Scientist: The target is an Archease domain-containing protein from an unclassified Desulfovibrio.

Target sequence: MRETRTITIDREGRDKGKTFFLTEMPASRLEKWAARVLVAAFSGEVPAAVLEASRVSNAGALVTALNHVLAGLDWKIVEPLYDELLDCVSFVPRPDKPEAKIQLRPDNVDNFIEEVSTLYRLRLEVLELNFAFFAPAGGLFSRLTQASAPAA

Starting minibinder: DSDHEEIVDLLTFIAELVLLVAESRGVDEDKKEELIRAYRKVVKNEDSEDFPDAVEEFLEYAEKLFRKALQ

Here is the predicted structure of the unmutated complex.
Amino acid sequence: MRETRTITIDREGRDKGKTFFLTEMPASRLEKWAARVLVAAFSGEVPAAVLEASRVSNAGALVTALNHVLAGLDWKIVEPLYDELLDCVSFVPRPDKPEAKIQLRPDNVDNFIEEVSTLYRLRLEVLELNFAFFAPAGGLFSRLTQASAPAA
Amino acid sequence: DSDHEEIVDLLTFIAELVLLVAESRGVDEDKKEELIRAYRKVVKNEDSEDFPDAVEEFLEYAEKLFRKALQ
Repeated sequence: MRETRTITIDREGRDKGKTFFLTEMPASRLEKWAARVLVAAFSGEVPAAVLEASRVSNAGALVTALNHVLAGLDWKIVEPLYDELLDCVSFVPRPDKPEAKIQLRPDNVDNFIEEVSTLYRLRLEVLELNFAFFAPAGGLFSRLTQASAPAA
Repeated sequence: DSDHEEIVDLLTFIAELVLLVAESRGVDEDKKEELIRAYRKVVKNEDSEDFPDAVEEFLEYAEKLFRKALQ
């Protein structure tokens, strides 16, 4: 069963008190989403930027190098990846009637969300739900850190 | 120092994406363990002069595994 999360906006602003329902991506969509991110990364300058940052040993080298690479990315690559994260989000107008939730789409999101910061938070929460690196704890990241365990 | 920590975090995310794609495509456990071993070397060498070499090796394994998973 896919994981779910419900959040209510507590940040001051025009969206405070609004409730959203998040569902983990279906596995086939998550795989394709991850693959497209990796195609963009491995077809671009990301590996070279990361390697160069590892060699110079100064604070901020990675951020500087990645900012240069990201400035060259085509919005046509990034925009669909952003939009697919919102497909995992529904607005909950009545928390006592969750079946009345409304799935967010590019054509209706502005009816429910007033602040850019709310969009940013929702996308981060979707990433947290789907990937251990962003949370929740104990996912693939935990498995990778366990890989240094002794053979005994 | 703190820059190496950020690099490790990014490589952890890359490893997670690659392993997700590889698992969904049925790649053998031996291939996935090769990537995990390379990742482990990065973590072990975070504070050593061997860090750039470990990073380079990881990125090569990650790209190879990813491209094999797409075949």

All structures and binding effects here are computed predictions, not experimental findings.

The first round changes binder Val21 to Ile and Ile36 to Val. Val21 rests against target Ala34 and Ala35, while Ile36 has no lasting contact. How would you describe the impact on binding?

Colleague: Negative, the predictions say. Ile21 meets the same alanines, Val36 grazes target Leu144 and Thr145, and binder Leu20 loses target Phe131. The larger side chain may fit poorly against that helix, though either substitution could be responsible.

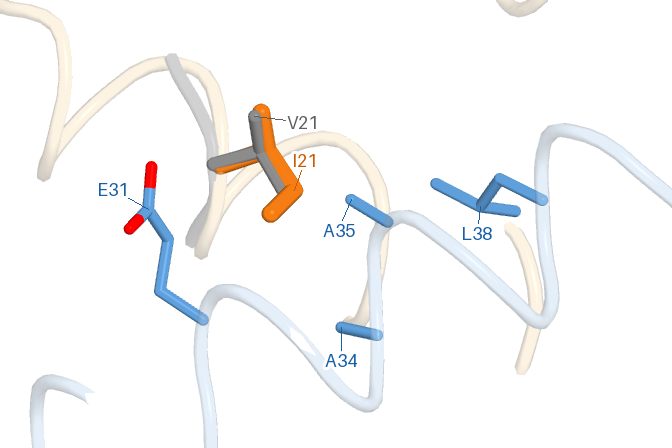
Binder Val21 to Ile near target Ala34 and Ala35, with the old side chain gray, the new one orange and target residues blue. Only one of the repeated predictions is pictured each time, with dashes for its possible hydrogen bonds; the text follows the consensus of the predictions, so the two can differ.

Scientist: Next, binder Leu10 to Met and Leu17 to Phe. Leu10 brushes target Val50 and Leu66, and Leu17 sits among Ala34, Val37, Leu38 and Phe131. Briefly, the effect on binding?

Colleague: They are predicted to impair it. Met10 engages target Leu62 and Leu66, and Phe17 adds Trp33, but binder Leu20 loses target Glu31 and Phe131. Perhaps the ring crowds a site that leucine already fills.

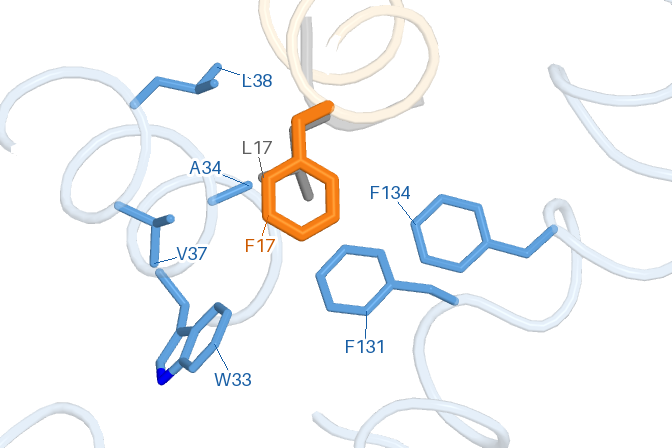
Binder Leu17 to Phe among target Trp33, Ala34, Val37, Leu38 and Phe131.

Scientist: Binder Arg40, with no regular partner, goes to Ala, and Phe66, covering target Ala35, Leu38, Val39 and Phe42, goes to Arg. Does that make the binder stickier?

Colleague: No, far less sticky in the prediction. Ala40 stays unengaged, and Arg66 keeps only target Leu38. Replacing an aromatic ring with a charge on this hydrophobic patch is the likelier cause.

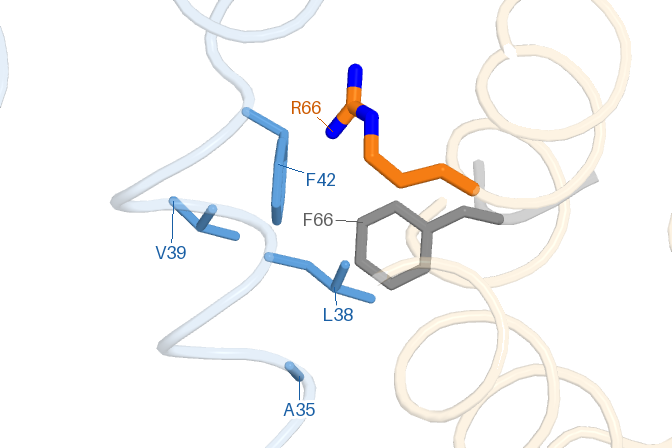
Binder Phe66 to Arg beside target Ala35, Leu38, Val39 and Phe42.

Scientist: Do binder Asp3 to Pro and Ser24 to Ala reduce affinity? Asp3 skims target Asn58 and Ala59, and Ser24 touches Glu31.

Colleague: No, predicted affinity stays about as it is. Pro3 settles against the target's loop at Ser57, Asn58 and Ala59, and Ala24 still meets Glu31. Both positions seem tolerant, but we keep the starting design as the current lead.

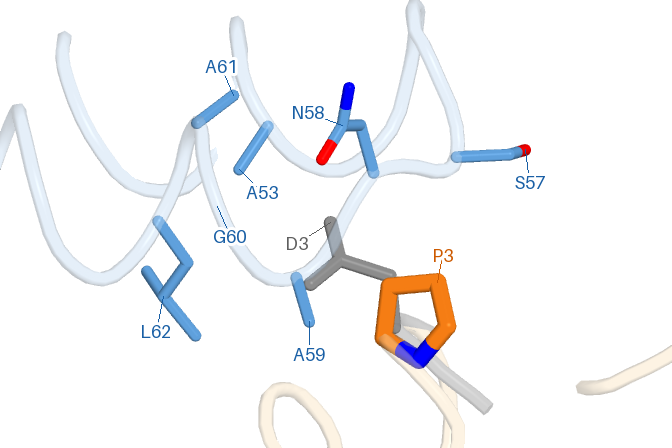
Binder Asp3 to Pro by target Ser57, Asn58 and Ala59.

Scientist: What's the binding outcome of Leu17 to Pro, in the target's hydrophobic site around Leu38, together with Glu23 to Asp, at a binder position without lasting contacts?

Colleague: A predicted reduction. Pro17 retains target Leu38 and Phe131 but gives up Ala34 and Val37, and Asp23 finds no partner. Proline offers less surface and lacks the backbone hydrogen a helix needs, so it probably disturbs the binder's first helix.

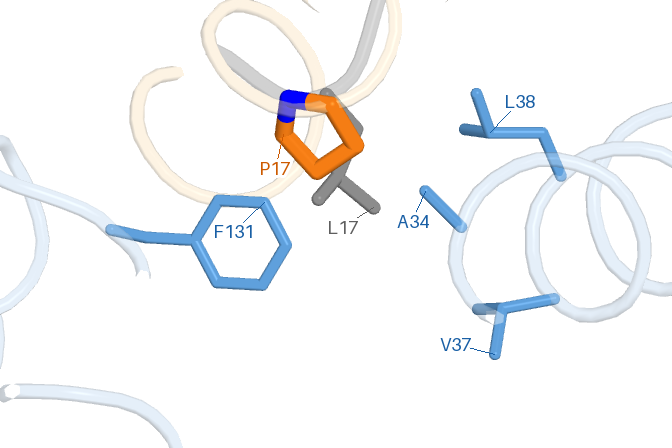
Binder Leu17 to Pro facing target Ala34, Val37, Leu38 and Phe131.

Scientist: Binder Glu16 touches target Phe131 and Ala132 and hydrogen-bonds to the backbone of Ala132 and Phe133. Binder Pro52 leans on target Arg55. Would Glu16 to Val with Pro52 to Gln hurt the grip?

Colleague: Yes, it is expected to weaken binding greatly. Val16 meets target Phe131 and Phe134 without the hydrogen bonds, and Gln52 leaves Arg55. Binder Ile7, Thr12 and Phe13 also lose contacts. With two separate patches disturbed, the cause is hard to assign.

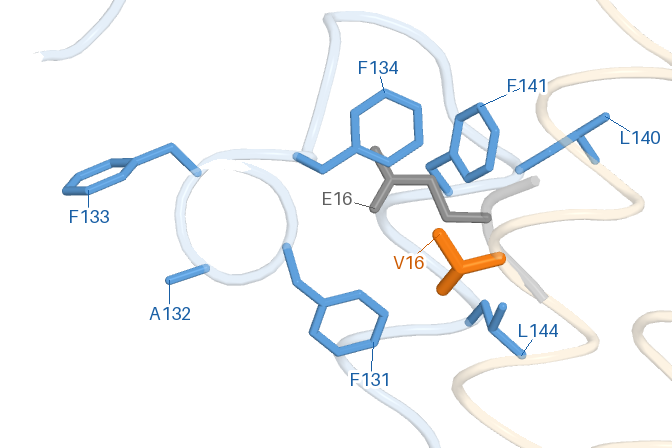
Binder Glu16 to Val near target Phe131, Ala132, Phe133 and Phe134.

Scientist: Now binder Ile7 to Val and Asp9 to Glu. Ile7 contacts target Ala53, Ser54 and Leu62, and Asp9 contacts Phe133. How would you describe the impact?

Colleague: Negligible, going by the prediction. Val7 keeps only target Ala53, and Glu9 comes off Phe133. New hydrogen bonds from binder Asp1 and Asp3 to the backbone of target Ala59 and Gly60 may compensate.

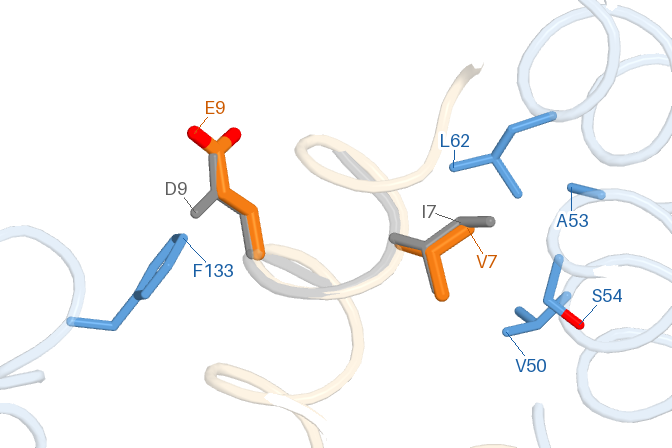
Binder Ile7 to Val and Asp9 to Glu, with target Ala53, Ser54, Leu62 and Phe133.

Scientist: Binder Glu29, which has no persistent contact, goes to Val, and Leu70, just reaching target Ala35 and Val39, goes to Phe. What happens to binding?

Colleague: It is impaired in the model. Phe70 rests on target Ala35, Val29 remains unengaged, and binder Glu16 slips off target Ala132. These contacts don't really explain the decline.

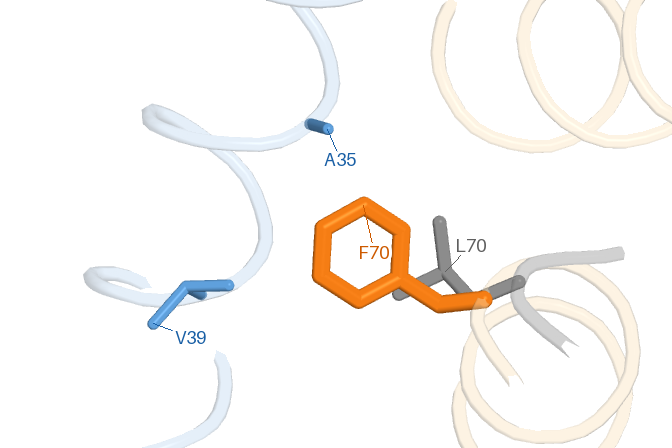
Binder Leu70 to Phe next to target Ala35 and Val39.

Scientist: Do Leu11 to Phe and Ile14 to Arg make the binder stickier? Leu11 only grazes target Val50, and Ile14 lightly touches Leu38 and Phe42.

Colleague: No, it is predicted to be much less sticky, and its placement is too uncertain to read contacts from. Even lightly engaged positions may have no room for extra bulk or charge when they face a hydrophobic surface.

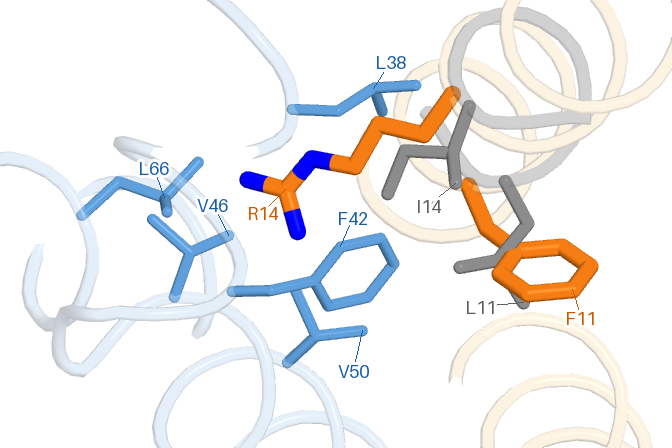
Binder Leu11 to Phe and Ile14 to Arg, overlaid on the earlier design's pose near target Leu38, Phe42 and Val50.

Scientist: This round pairs binder Asp3 to Pro with Asp9 to Glu, at the positions beside target Asn58 and Ala59 and against Phe133, respectively. Does that reduce affinity?

Colleague: No, computed affinity is essentially unchanged. Pro3 sits more firmly on target Asn58 and Ala59, while Glu9 keeps the charge and the Phe133 contact. Little seems to hinge on these peripheral swaps.

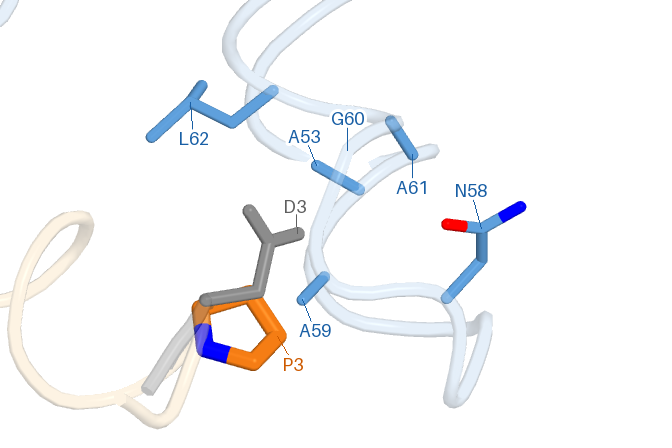
Binder Asp3 to Pro alongside target Asn58 and Ala59.

Scientist: In the binder's third helix, Val55 meets target Leu51 and Ser54, and Leu59 meets Pro47. What's the outcome of Val55 to Phe with Leu59 to His?

Colleague: A large predicted reduction. Phe55 shifts to target Val50, His59 touches Phe42 and Pro47, and binder Ile7 and Phe13 lose some partners. The added bulk and polarity may change how the whole binder sits.

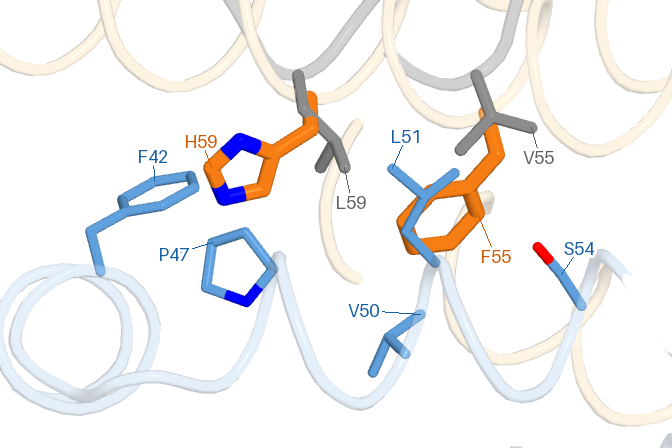
Binder Val55 to Phe and Leu59 to His, with target Phe42, Pro47, Val50, Leu51 and Ser54.

Scientist: Would binder Asp9 to Met and Leu59 to Val hurt the grip? The originals touch target Phe133 and Pro47, respectively.

Colleague: Yes, modelled binding weakens. Both contacts survive, but binder Val55 loses target Leu51. Valine is shorter and less suited to helices than leucine, which might loosen this patch, though Met9 could contribute.

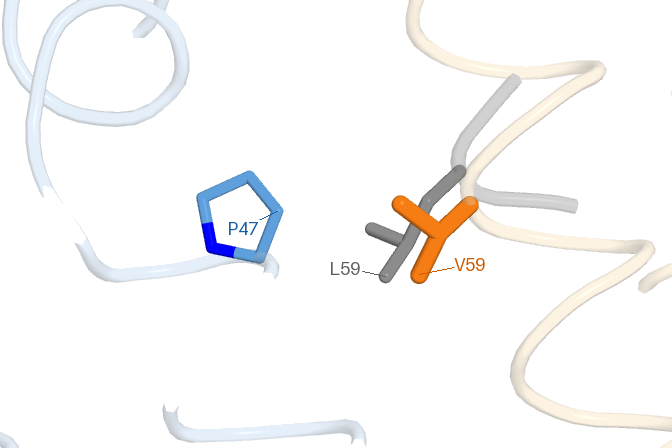
Binder Leu59 to Val opposite target Pro47.

Scientist: Next, binder Glu16 to Met and Leu17 to Arg. Glu16 hydrogen-bonds to the backbone of target Ala132 and Phe133, and Leu17 occupies the site around Leu38. How would you describe the impact?

Colleague: Strongly negative, as predicted. Met16 touches target Phe131 and Phe141 without those bonds, Arg17 loses Val37, and binder Thr12 and Phe13 leave target Phe133. Putting a charge into the hydrophobic site at binder position 17 is a plausible cause.

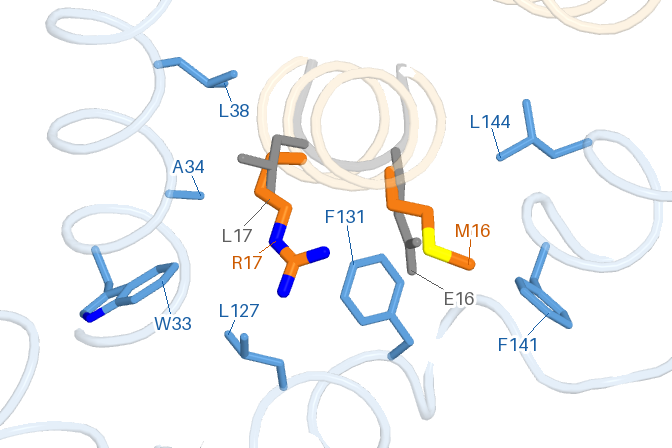
Binder Glu16 to Met and Leu17 to Arg among target Ala34, Leu38, Phe131 and Phe141.

Scientist: Binder Asp3, skimming target Asn58 and Ala59, goes to Pro, and Ile36, without a regular partner, goes to Thr. Briefly, the effect?

Colleague: No appreciable effect is predicted. Pro3 lies along target Ser57, Asn58 and Ala59, and Thr36 stays clear. Extra contact with this loop apparently adds little, so the current lead remains the starting design.

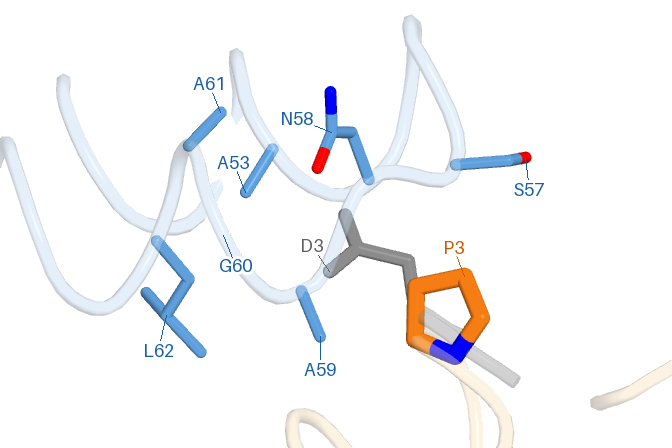
Binder Asp3 to Pro at the target loop around Ser57, Asn58 and Ala59.

Scientist: Do Glu6 to Pro and Glu16 to Arg make the binder stickier? Glu6 brushes target Leu62 and Val63, while Glu16 touches Phe131 and bonds to the backbone of Ala132 and Phe133.

Colleague: Yes, stickier in the prediction, and both substitutions enter the current lead. Pro6 meets target Ala59, and Arg16 lies against Phe131 and Phe141. Binder Phe13 trades target Phe133 and Phe134 for Phe131. Arginine can interact well with aromatic rings, and proline is easier to accommodate near a helix's start. Still, Met16 had the same partners, so contacts alone don't explain the gain, and neither substitution can take sole credit. Glu16's hydrogen bonds appear dispensable.

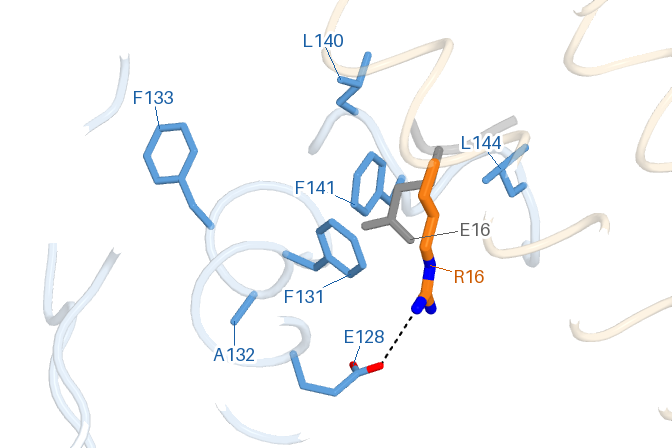
Binder Glu16 to Arg near target Glu128, Phe131 and Phe141.

Scientist: In this new lead, binder Asp9 has no lasting contact, and Leu20 touches target Leu30 and Phe134. Do Asp9 to Glu and Leu20 to Ile reduce affinity?

Colleague: No, they raise predicted affinity, and both are carried forward. Ile20 nestles among target Phe131, Phe134 and Phe141, while Glu9 stays unengaged. Binder Pro6 gains target Leu62, and binder His4 switches its hydrogen bond from target Ser57 to the backbone of Val56. Isoleucine's shape may suit the aromatic cluster, although glutamate could also help by stabilizing the helix.

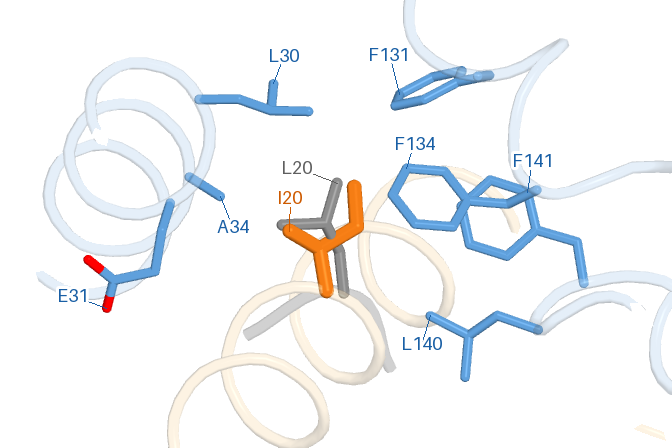
Binder Leu20 to Ile with target Leu30, Phe131, Phe134 and Phe141.

Scientist: What's the outcome of binder Asp3 to Pro with Ala15 to Asn? Asp3 now grazes target Ser57, Asn58 and Leu62, and Ala15 touches Leu144.

Colleague: No meaningful shift in predicted binding, so neither is kept. Pro3 rests on target Ser57, Asn15 lets go of Leu144, and binder His4 returns to target Ser57. Small gains and losses may cancel.

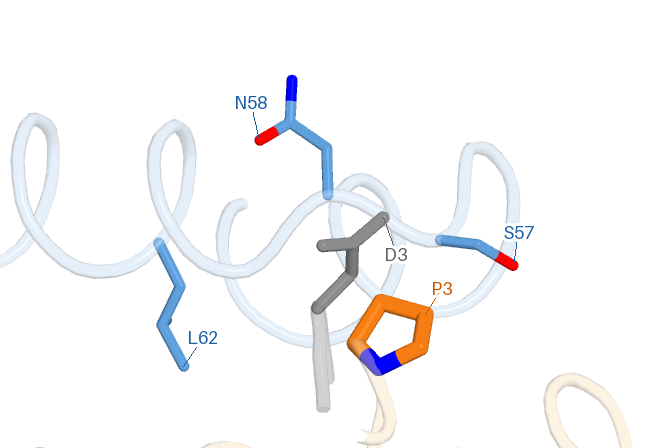
Binder Asp3 to Pro close to target Ser57, Asn58 and Leu62.

Scientist: Would binder Leu17 to Ala and Glu49 to Pro hurt the grip? Leu17 now contacts target Trp33, Ala34, Val37, Leu38 and Phe131. Glu49 is in a binder loop with no regular partner.

Colleague: Yes, binding is expected to weaken. Ala17 keeps only target Leu38, Pro49 stays unengaged, and binder Ile20 loses target Phe134. Alanine probably leaves the site underfilled.

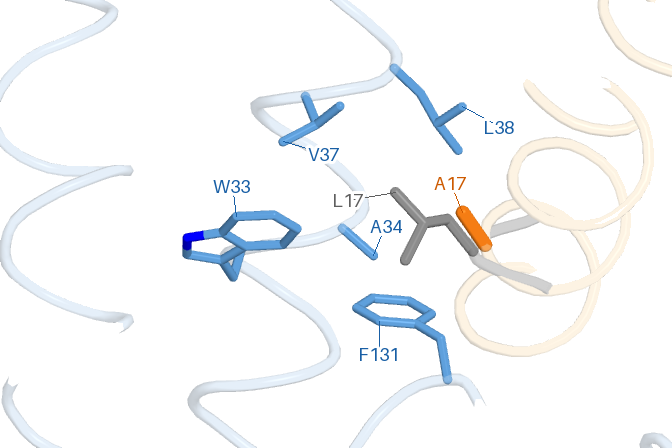
Binder Leu17 to Ala facing target Trp33, Ala34, Val37, Leu38 and Phe131.

Scientist: Which design comes out best overall?

Colleague: The one carrying Glu6 to Pro, Asp9 to Glu, Glu16 to Arg and Leu20 to Ile. It is predicted to bind better than the start, with a confidently modelled interface.

Final sequence: DSDHEPIVELLTFIARLVLIVAESRGVDEDKKEELIRAYRKVVKNEDSEDFPDAVEEFLEYAEKLFRKALQ

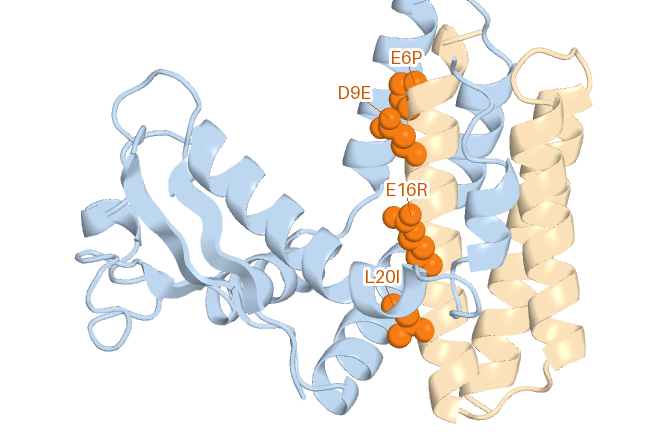
The final complex, with the target pale blue, the binder pale orange and the side chains that differ from the start as orange spheres.

Scientist: What does this target want from a binder?

Colleague: The predictions favor well-fitted hydrophobic side chains, though substitutions came in pairs, so individual preferences are inferred. Binder Leu17 suits the site around target Val37, Leu38 and Phe131, and every variant replacing it fared worse. Binder Phe13, Arg16 and Ile20 offer an aromatic ring, a long cationic side chain and a branched aliphatic one to the aromatic patch around target Phe131. Binder Val21 fits target Ala34 and Ala35, Phe66 covers the patch around target Phe42, and Val55 and Leu59 supply moderate aliphatic bulk at target Leu51 and Pro47.

Charged partners complete the modelled interface, with binder Arg25 pairing with target Glu31, and binder Glu29 and Glu33 with target Arg143. The binder's N-terminal end is forgiving and accepts proline at positions 3 and 6. The predictions favor avoiding arginine at binder positions 14, 17 and 66, proline in the middle of the first helix, and larger side chains at 11, 17, 21 and 55.